A tyrosine on a target helix sits between a hydrophobic patch and a rim of charged side chains. It marks the binding site on an LpdD-like chaperone-like domain-containing protein from Clostridia.

Target sequence: METDNFWEIKKKLTFTEICVEVRRLGDDYHILVSGGECPHIGCTVLAIPRPSLDGSGKMSSTASVLNVTGHKDEEVCRYLAEKVSAGKKTTVVCTGGIHMDGITKEQIAEIVEAMRIIAGEIVDK

Starting minibinder, 87 residues: GEVHEYKISDIKRDGNNVSATLSRDGEEVAKFSFNLKDRKPELIERFSEKVPSDELEEVLDIAVFSLSWMFAEQGDEANGMSVTFKQ

Folding the sequences together gives this model.
């Protein structure tokens, strides 16, 4: 059931479907990413907003990362947590991952593009 | 809007420091770097003003995301790597 405080975004790729579940907790966000061959929790990222160090007045974020040994899900979880934290100017936790044995650079590119679009949808909501 | 093709080439890695060249529609637009522990891109040199600064920031974030993931999957090999994406 979707509400103002809970919704999901699905993107169908050529080789998998990505699901991102977004839950608001007050002003903060908890995000769950799943997709690939065996859905699992491979990473947890806490992102906290901070002003950019370049003096532009734009927001950035600082990430703290907890990886599960043997999983390489940090890149997806970190990107999403950092972008949403900076865009919403609030605390974000992103957990989960997208796992594909033998992932190709073309598959990485598809996932990266999907994550960019998903992050923008969350920030713009 | 108009869609452009971006390519990342000339990828060099020294420990956690990565540098690369960004091209747009076959034209070099910038050389940039980032650290794998920080993931915040920095411009080394800008070759073209055709790309708006906000678009360049977004594209560099995508470049850092892509390169970081490829290094995680492929180990530390940068030779022969390239990344292509649309924006």
């Amino acid at each position: 059931m979707e509400t103002d405080n809970f919704w999901e975004i699905k993107k169908k790729l050529t080789f998998t479907e990505i699901c991102v579940e977004v839950r608001r907790l007050g002003d903060d966000y908890h995000i769950l990413v799943s997709g690939g061959e065996c859905p699992h929790i491979g990473c947890t990222v806490l992102a906290i907003p901070r002003p950019s160090l370049d003096g532009s007045g734009k927001m950035s974020s600082t990430a703290s990362v907890l990886n599960v040994t043997g999983h390489k899900d940090e890149e997806v979880c970190r990107y999403l947590a950092e972008k949403v934290s900076a865009g919403k100017k609030t605390t974000v936790v992103c957990t989960g991952g997208i796992h594909m044995d033998g992932i190709t650079k073309e598959q990485i590119a598809e996932i990266v593009e999907a994550m960019r679009i998903i992050a923008g949808e969350i920030v713009d909501k | 809007g108009e869609v452009h093709e971006y390519k990342i080439s000339d990828i060099k890695r020294d420990g956690n420091n990565v540098s690369a060249t960004l091209s747009r529609d076959g034209e070099e637009v910038a050389k940039f770097s980032f650290n794998l522990k920080d993931r915040k891109p920095e411009l080394i040199e800008r070759f073209s003003e055709k790309v708006p600064s906000d678009e360049l920031e977004e594209v560099l974030d995508i470049a850092v995301f892509s390169l970081s993931w490829m290094f995680a999957e492929q180990g530390d090999e940068a030779n022969g790597m390239s990344v292509t994406f649309k924006q």

Structures and binding outcomes alike are computer predictions, based on a model's view of the interface rather than on measurement.

The binder lays its first helix across that tyrosine, target Y79, while a nearby loop meets the charged rim. Each variant makes one or more swaps in the template, meaning the best design so far, and is compared with it. Swaps always refer to binder residues.

## Variant 1: I62D

Problem: How does I62D look for binding?

Solution: Unremarkable, with predicted binding about the same. Binder I62, on the helix, rests against target Y79, V112 and R116. Aspartate still touches V112 and R116, hydrogen bonds to Y79 and forms a salt bridge with R116. Binder E58 loses its own bridge to that arginine, so gains and losses may cancel. The starting design remains the template.

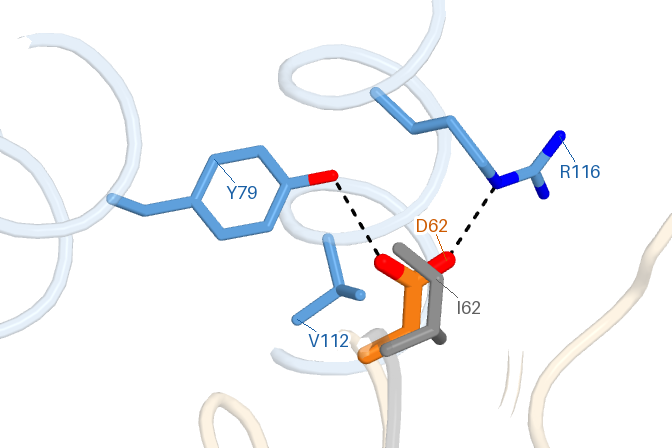
I62D beside target Y79, V112 and R116, with the old side chain gray, the new one orange and target residues blue. Only one of the repeated predictions is pictured each time, with dashes for its possible hydrogen bonds; the text counts only contacts that most of the models share.

## Variant 2: E73Y

Problem: Would E73Y improve on the template?

Solution: No, it is a large predicted setback. Binder E73, on the helix, lies against target I103. The tyrosine variant cannot be placed reliably on the target, so no new contacts explain the result, though the ring may be too bulky here. E73 stays.

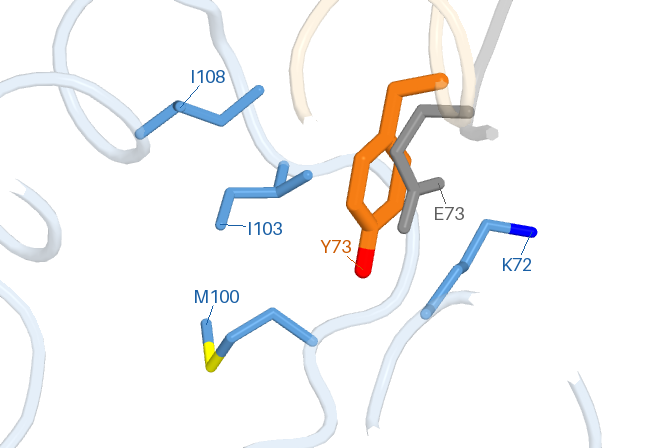
E73Y with target K72, M100, I103 and I108.

## Variant 3: E58M

Problem: Does the E58M variant bind more tightly than the template?

Solution: No, far less tightly in the prediction. Helix residue E58 of the binder leans on target R116 and pairs with its charge. Methionine offers length without charge, and the modelled complex becomes uncertain. Leaving the arginine without an acidic partner is a plausible cause, and the swap is dropped.

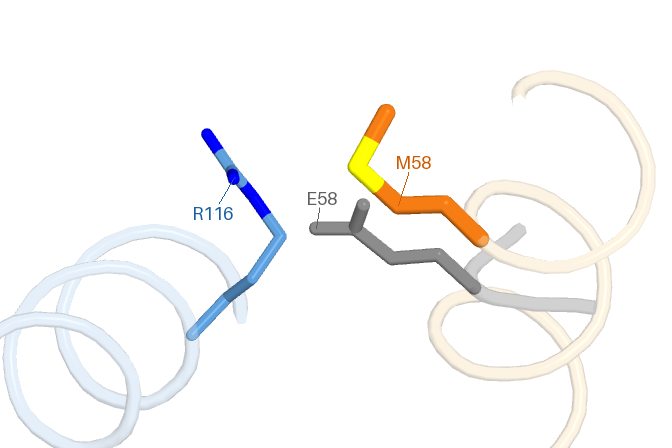
E58M beside target R116.

## Variant 4: K40L and A72P

Problem: Is binding enhanced by K40L together with A72P?

Solution: No, predicted binding is greatly diminished, and no dependable arrangement emerges. In the template, loop residue K40 forms a salt bridge with target E82 and hydrogen bonds to the backbone of target S61, while the backbone of binder A72 bonds to target K72. Leucine cannot make lysine's polar contacts, and proline tends to distort a helix. Either could be responsible, and neither is kept.

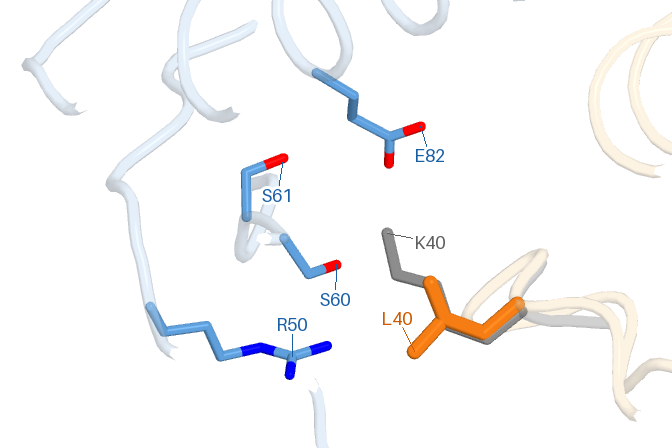
K40L with target R50, S60, S61 and E82.

## Variant 5: A72R

Problem: After A72R, does the binder bind more or less avidly?

Solution: Apparently neither; computed binding looks unchanged. In place of alanine's backbone hydrogen bond to target K72, arginine lies along that lysine and forms salt bridges with target E74 and E75. Binder M70 meanwhile leaves target K105. Exposed charge pairs often repay little more than the cost of shedding water, which may apply here. The template keeps A72.

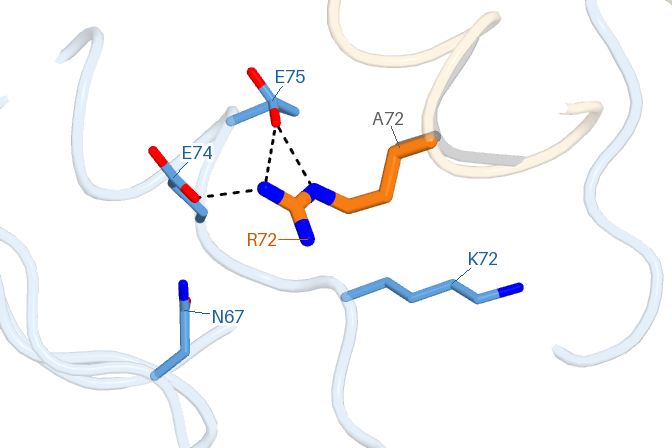
A72R with target N67, K72, E74 and E75.

## Variant 6: L36Y and E58Q

Problem: With L36Y and E58Q, would the binder hold the target more firmly?

Solution: No, less firmly, the model predicts. Binder loop position 36 only grazes the target with either side chain. Glutamine at 58 gives up the salt bridge and scarcely reaches target R116, while binder W69 and M70 lose touch with target I103 and K105, respectively. This fits a role for the charge at 58, although L36Y may contribute. Both swaps are discarded.

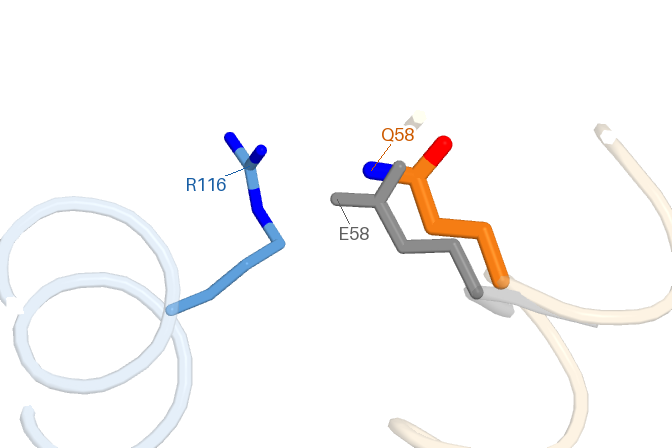
E58Q beside target R116.

## Variant 7: R39Y and Q87H

Problem: How do R39Y and Q87H look for binding?

Solution: Poor; predicted binding deteriorates. Binder loop residue R39 forms salt bridges with target E74 and E75, despite the like charge of target R78 nearby. Tyrosine retains only the packing against R78. On the binder's last strand, H87 makes fuller contact with target R116 than glutamine does. The lost bridges are a likely cost, but the swaps are not tested separately. The template stands.

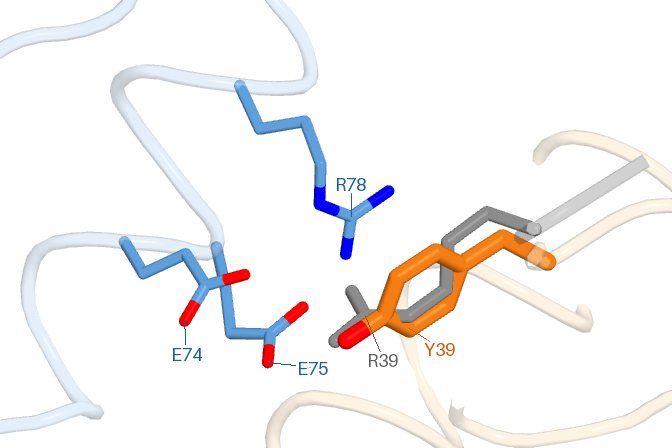
R39Y with target E74, E75 and R78.

## Variant 8: D38E and D61A

Problem: Would adopting D38E and D61A improve the design?

Solution: No, the prediction is a setback. Either acid at binder loop position 38 merely brushes target R78. On the helix, D61 pairs with target K83, whereas alanine makes no lasting contact. That missing salt bridge is the likelier explanation, though this variant cannot prove it. Neither swap goes forward.

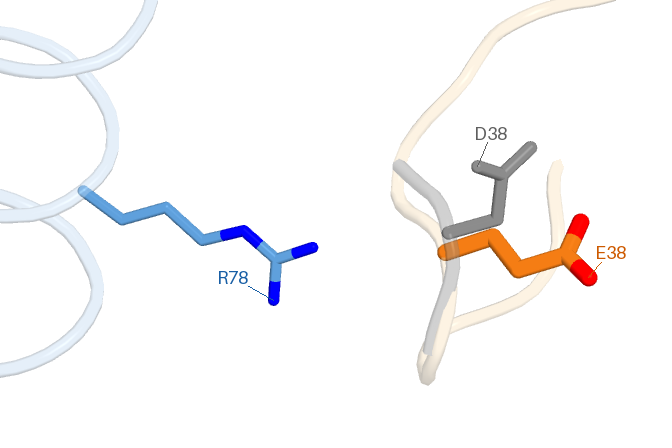
D38E beside target R78.

## Variant 9: F65E

Problem: Does the F65E variant bind the target more tightly?

Solution: No, it is predicted to bind far less tightly. Binder F65 sits at the middle of the interface, its ring nestled among target E75, V76, Y79, V112 and M115. With glutamate, the model finds no convincing fit. Burying a charge in this largely hydrophobic pocket is probably costly, and F65 stays.

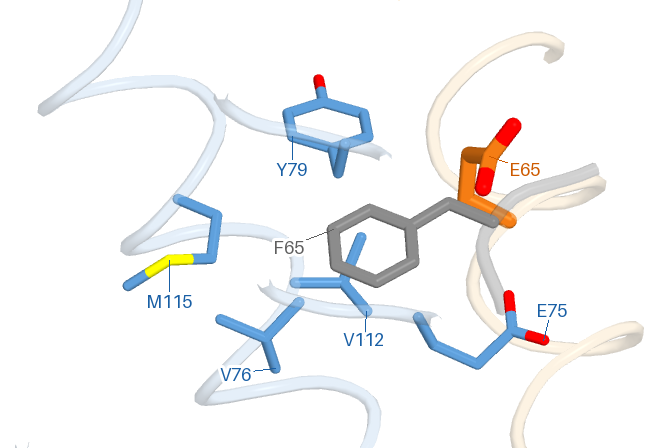
F65E among target E75, V76, Y79, V112 and M115.

## Variant 10: F65N

Problem: Is binding enhanced by F65N?

Solution: No, computed binding is sharply diminished, and the binder's placement is again uncertain. Asparagine is neutral, so charge alone cannot explain both results at this position. Each swap replaces a large nonpolar ring with a smaller polar group, suggesting that the pocket needs hydrophobic filling. The template is unchanged.

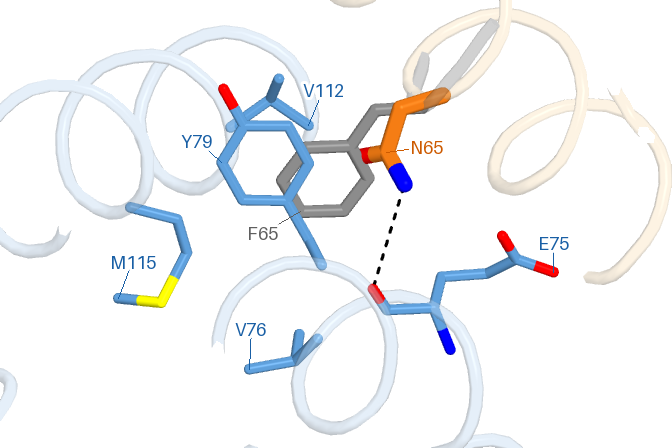
F65N among target E75, V76, Y79, V112 and M115.

## Variant 11: E58L

Problem: After E58L, does the binder bind more or less avidly?

Solution: Far less avidly, it seems from the prediction. Leucine cannot reproduce glutamate's salt bridge with target R116, and no trustworthy complex results. Every variant that neutralizes binder position 58 fares worse, which supports the idea that this arginine needs a nearby acid. E58 is retained.

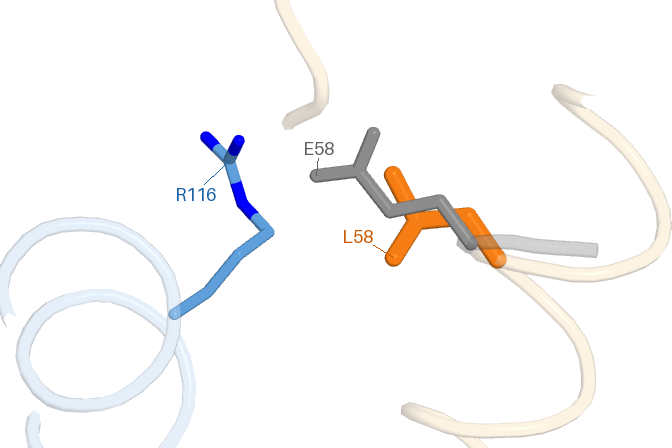
E58L beside target R116.

## Variant 12: Q87E

Problem: With Q87E, would the binder hold on more firmly?

Solution: No, it is expected to hold about as firmly as before. Binder Q87 only skims target R116, and glutamate settles on no target residue at all. An acid at the end of the chain may be too mobile to form a useful pair. The swap is not kept.

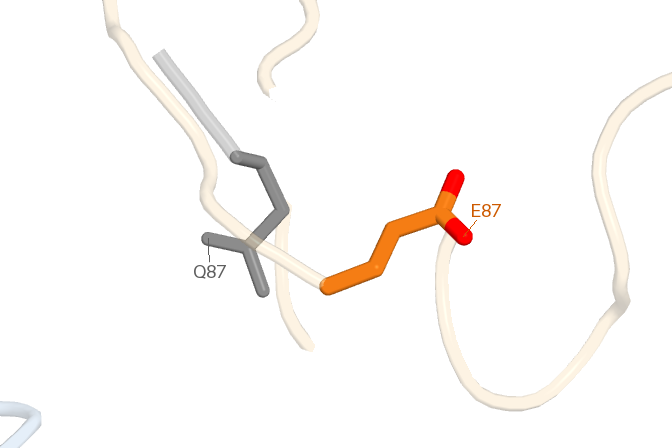
Q87E, with the old binder laid onto the new pose and no target residue close enough to draw.

## Variant 13: S68A

Problem: How does S68A look for binding?

Solution: Unremarkable, with modelled binding essentially unchanged. Serine and alanine at this binder helix position both make only glancing contact with target E75, so the hydroxyl appears to contribute little. The starting design is still the template.

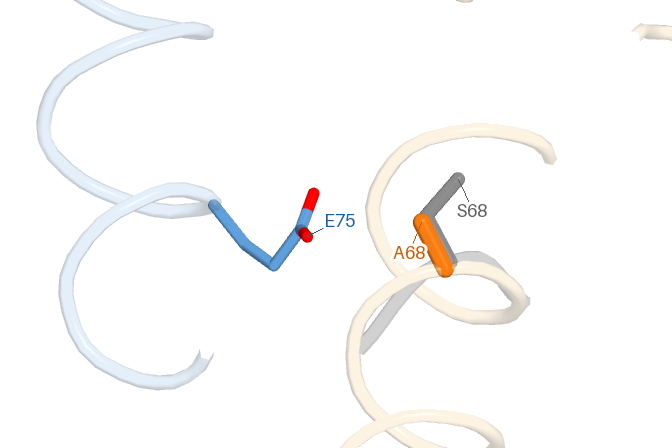
S68A beside target E75.

## Variant 14: S66I

Problem: Would replacing the template with the S66I variant improve binding?

Solution: Yes, it is a large predicted improvement. Binder S66 hardly reaches target V112, while isoleucine fits against both A109 and V112 on that target helix. It probably extends the hydrophobic contact next to binder F65. Binder S68 now meets target E75, and binder S82 and V83 engage target K105, although the binder's K37 and K40 lose polar contacts. This variant becomes the template.

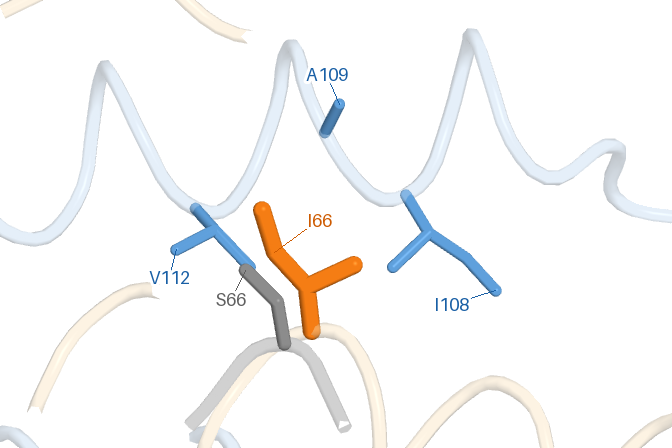
S66I with target I108, A109 and V112.

## Variant 15: S82Q and V83Y

Problem: Does the variant with S82Q and V83Y bind more tightly than the new template?

Solution: No, far less tightly by the model's estimate. Binder loop position 82 keeps its backbone hydrogen bond to target K105, and strand position 83 still rests on that lysine. However, binder I62, I66 and F85 lose their packing against target Y79, A109 and E113, respectively, even as the polar contacts of binder K37 and K40 return. Added bulk from either swap may shift the binder. Both are dropped.

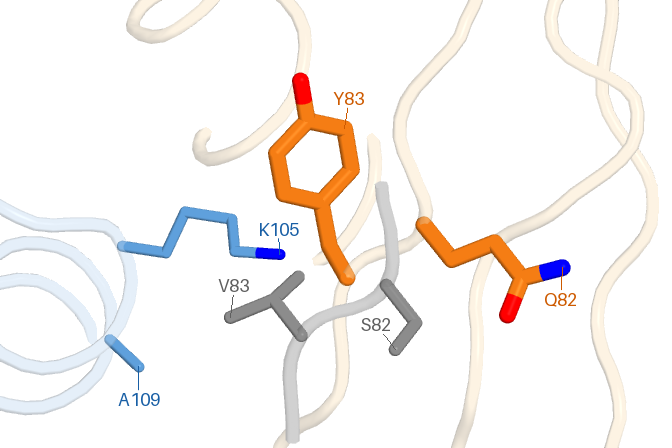
V83Y and S82Q with target K105 and A109.

## Variant 16: I62D

Problem: Is binding enhanced by I62D when the template carries S66I?

Solution: Yes, predicted binding is enhanced. As before, aspartate trades isoleucine's packing against target Y79 for a hydrogen bond and adds a salt bridge with target R116. This time binder I66 also reaches target I108, and no bridge from binder E58 is lost in exchange. These differences may explain why a previously neutral swap now helps. I62D joins S66I in the template.

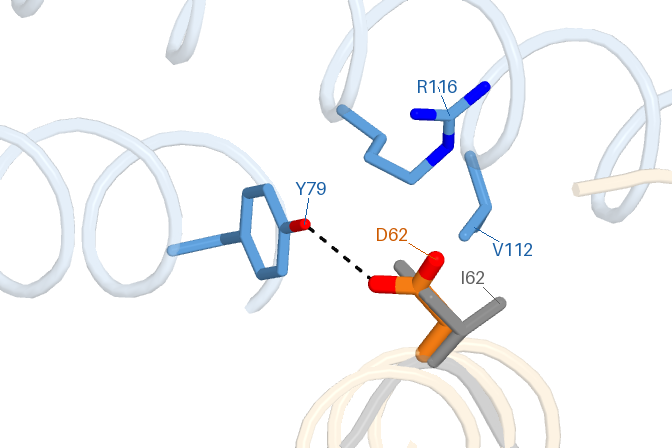
I62D with target Y79, V112 and R116.

## Variant 17: Q74Y and Q87V

Problem: After Q74Y and Q87V, does the binder bind more or less avidly?

Solution: More avidly, the prediction suggests. On the binder helix, Q74 makes only faint contact with target I103 and K105. Tyrosine hydrogen bonds to their backbones and lays its ring against target T104, K105 and I108. Binder position 87 rests on target R116 both before and after. The contacts point toward the tyrosine, but its effect is not isolated. Both swaps enter the template.

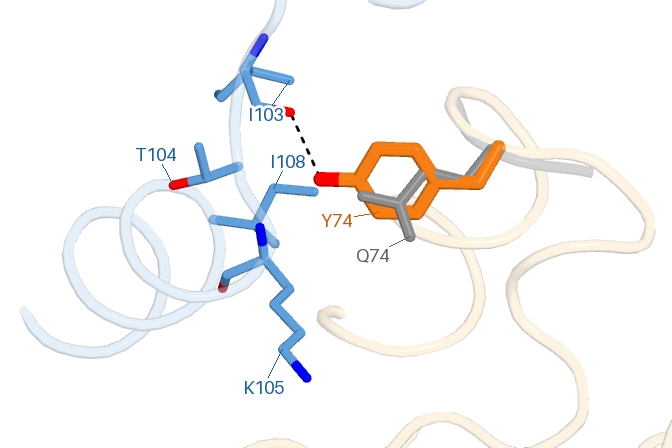
Q74Y with target I103, T104, K105 and I108.

## Variant 18: D62F

Problem: With D62F, would the binder grip the target more firmly?

Solution: No, far less firmly in the model. Phenylalanine still touches target R116, but forfeits aspartate's salt bridge to it, the hydrogen bond to target Y79 and the contact with target V112. Since isoleucine is tolerated here in earlier templates, the ring's size or shape may matter as well as the lost polar contacts. D62 stays.

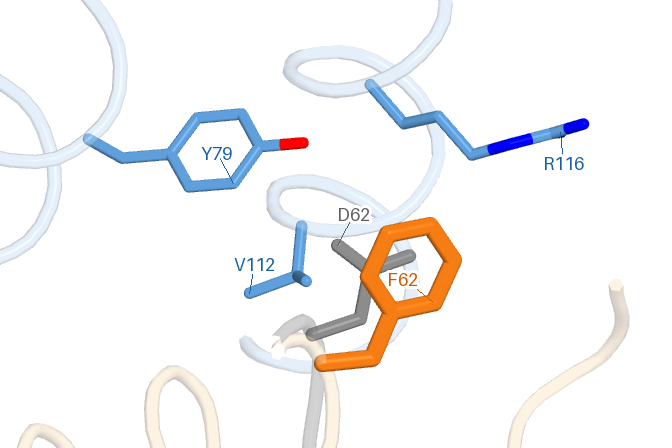
D62F with target Y79, V112 and R116.

## Variant 19: K86R

Problem: How does K86R look for binding?

Solution: Unremarkable, with predicted binding much as it was. This binder strand position hydrogen bonds to target E113 through its backbone, which lysine and arginine supply equally. A new salt bridge between binder E73 and target K72 brings no evident benefit. The template keeps K86.

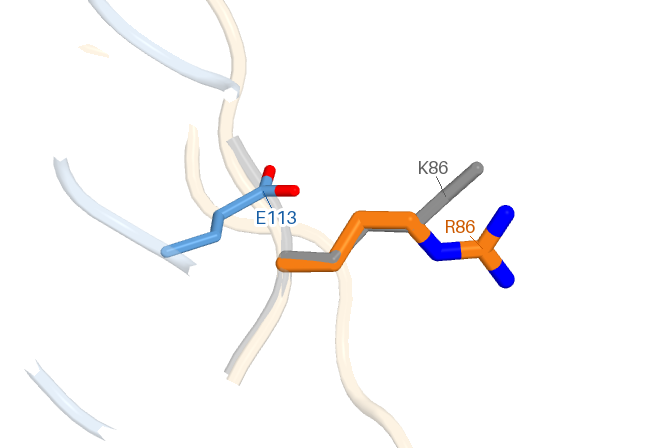
K86R beside target E113.

## What the target wants

The best design is variant 17, carrying I62D, S66I, Q74Y and Q87V. Its predicted binding is far better than that of the starting design, and its interface is modelled with confidence.

Final sequence: GEVHEYKISDIKRDGNNVSATLSRDGEEVAKFSFNLKDRKPELIERFSEKVPSDELEEVLDDAVFILSWMFAEYGDEANGMSVTFKV

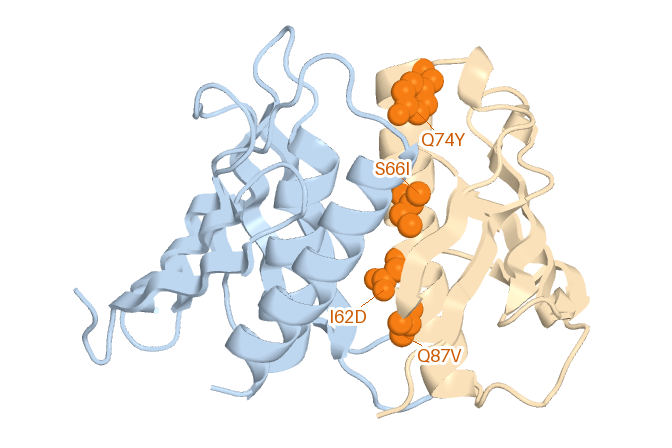
The whole final complex, with the target pale blue, the binder pale orange and the side chains that differ from the start as orange spheres.

The predictions favor a binder helix with a hydrophobic center. F65 fills the pocket lined by target V76, Y79, V112 and M115, and I66 covers target A109 and V112. Binder W69, never swapped here, lies against target I103, I108 and I111. A tyrosine at binder position 74, tested only alongside Q87V, adds packing and hydrogen bonds to the target backbone.

Around that center, the predictions favor well-placed charges. Target R116 appears to need an acid, supplied by binder E58 at the start and by D62 in the final design, where it also bonds to target Y79. Paired swaps suggest keeping binder D61 opposite target K83, and binder R39 opposite target E74 and E75.

The predictions argue against polar replacements for binder F65, uncharged residues at 58 in the starting design, phenylalanine at 62 and tyrosine at 73. They also disfavor the pairs K40L with A72P and S82Q with V83Y. Extra salt bridges at the rim bring little predicted gain, and a neutral swap can be worth revisiting once the packing beside it changes.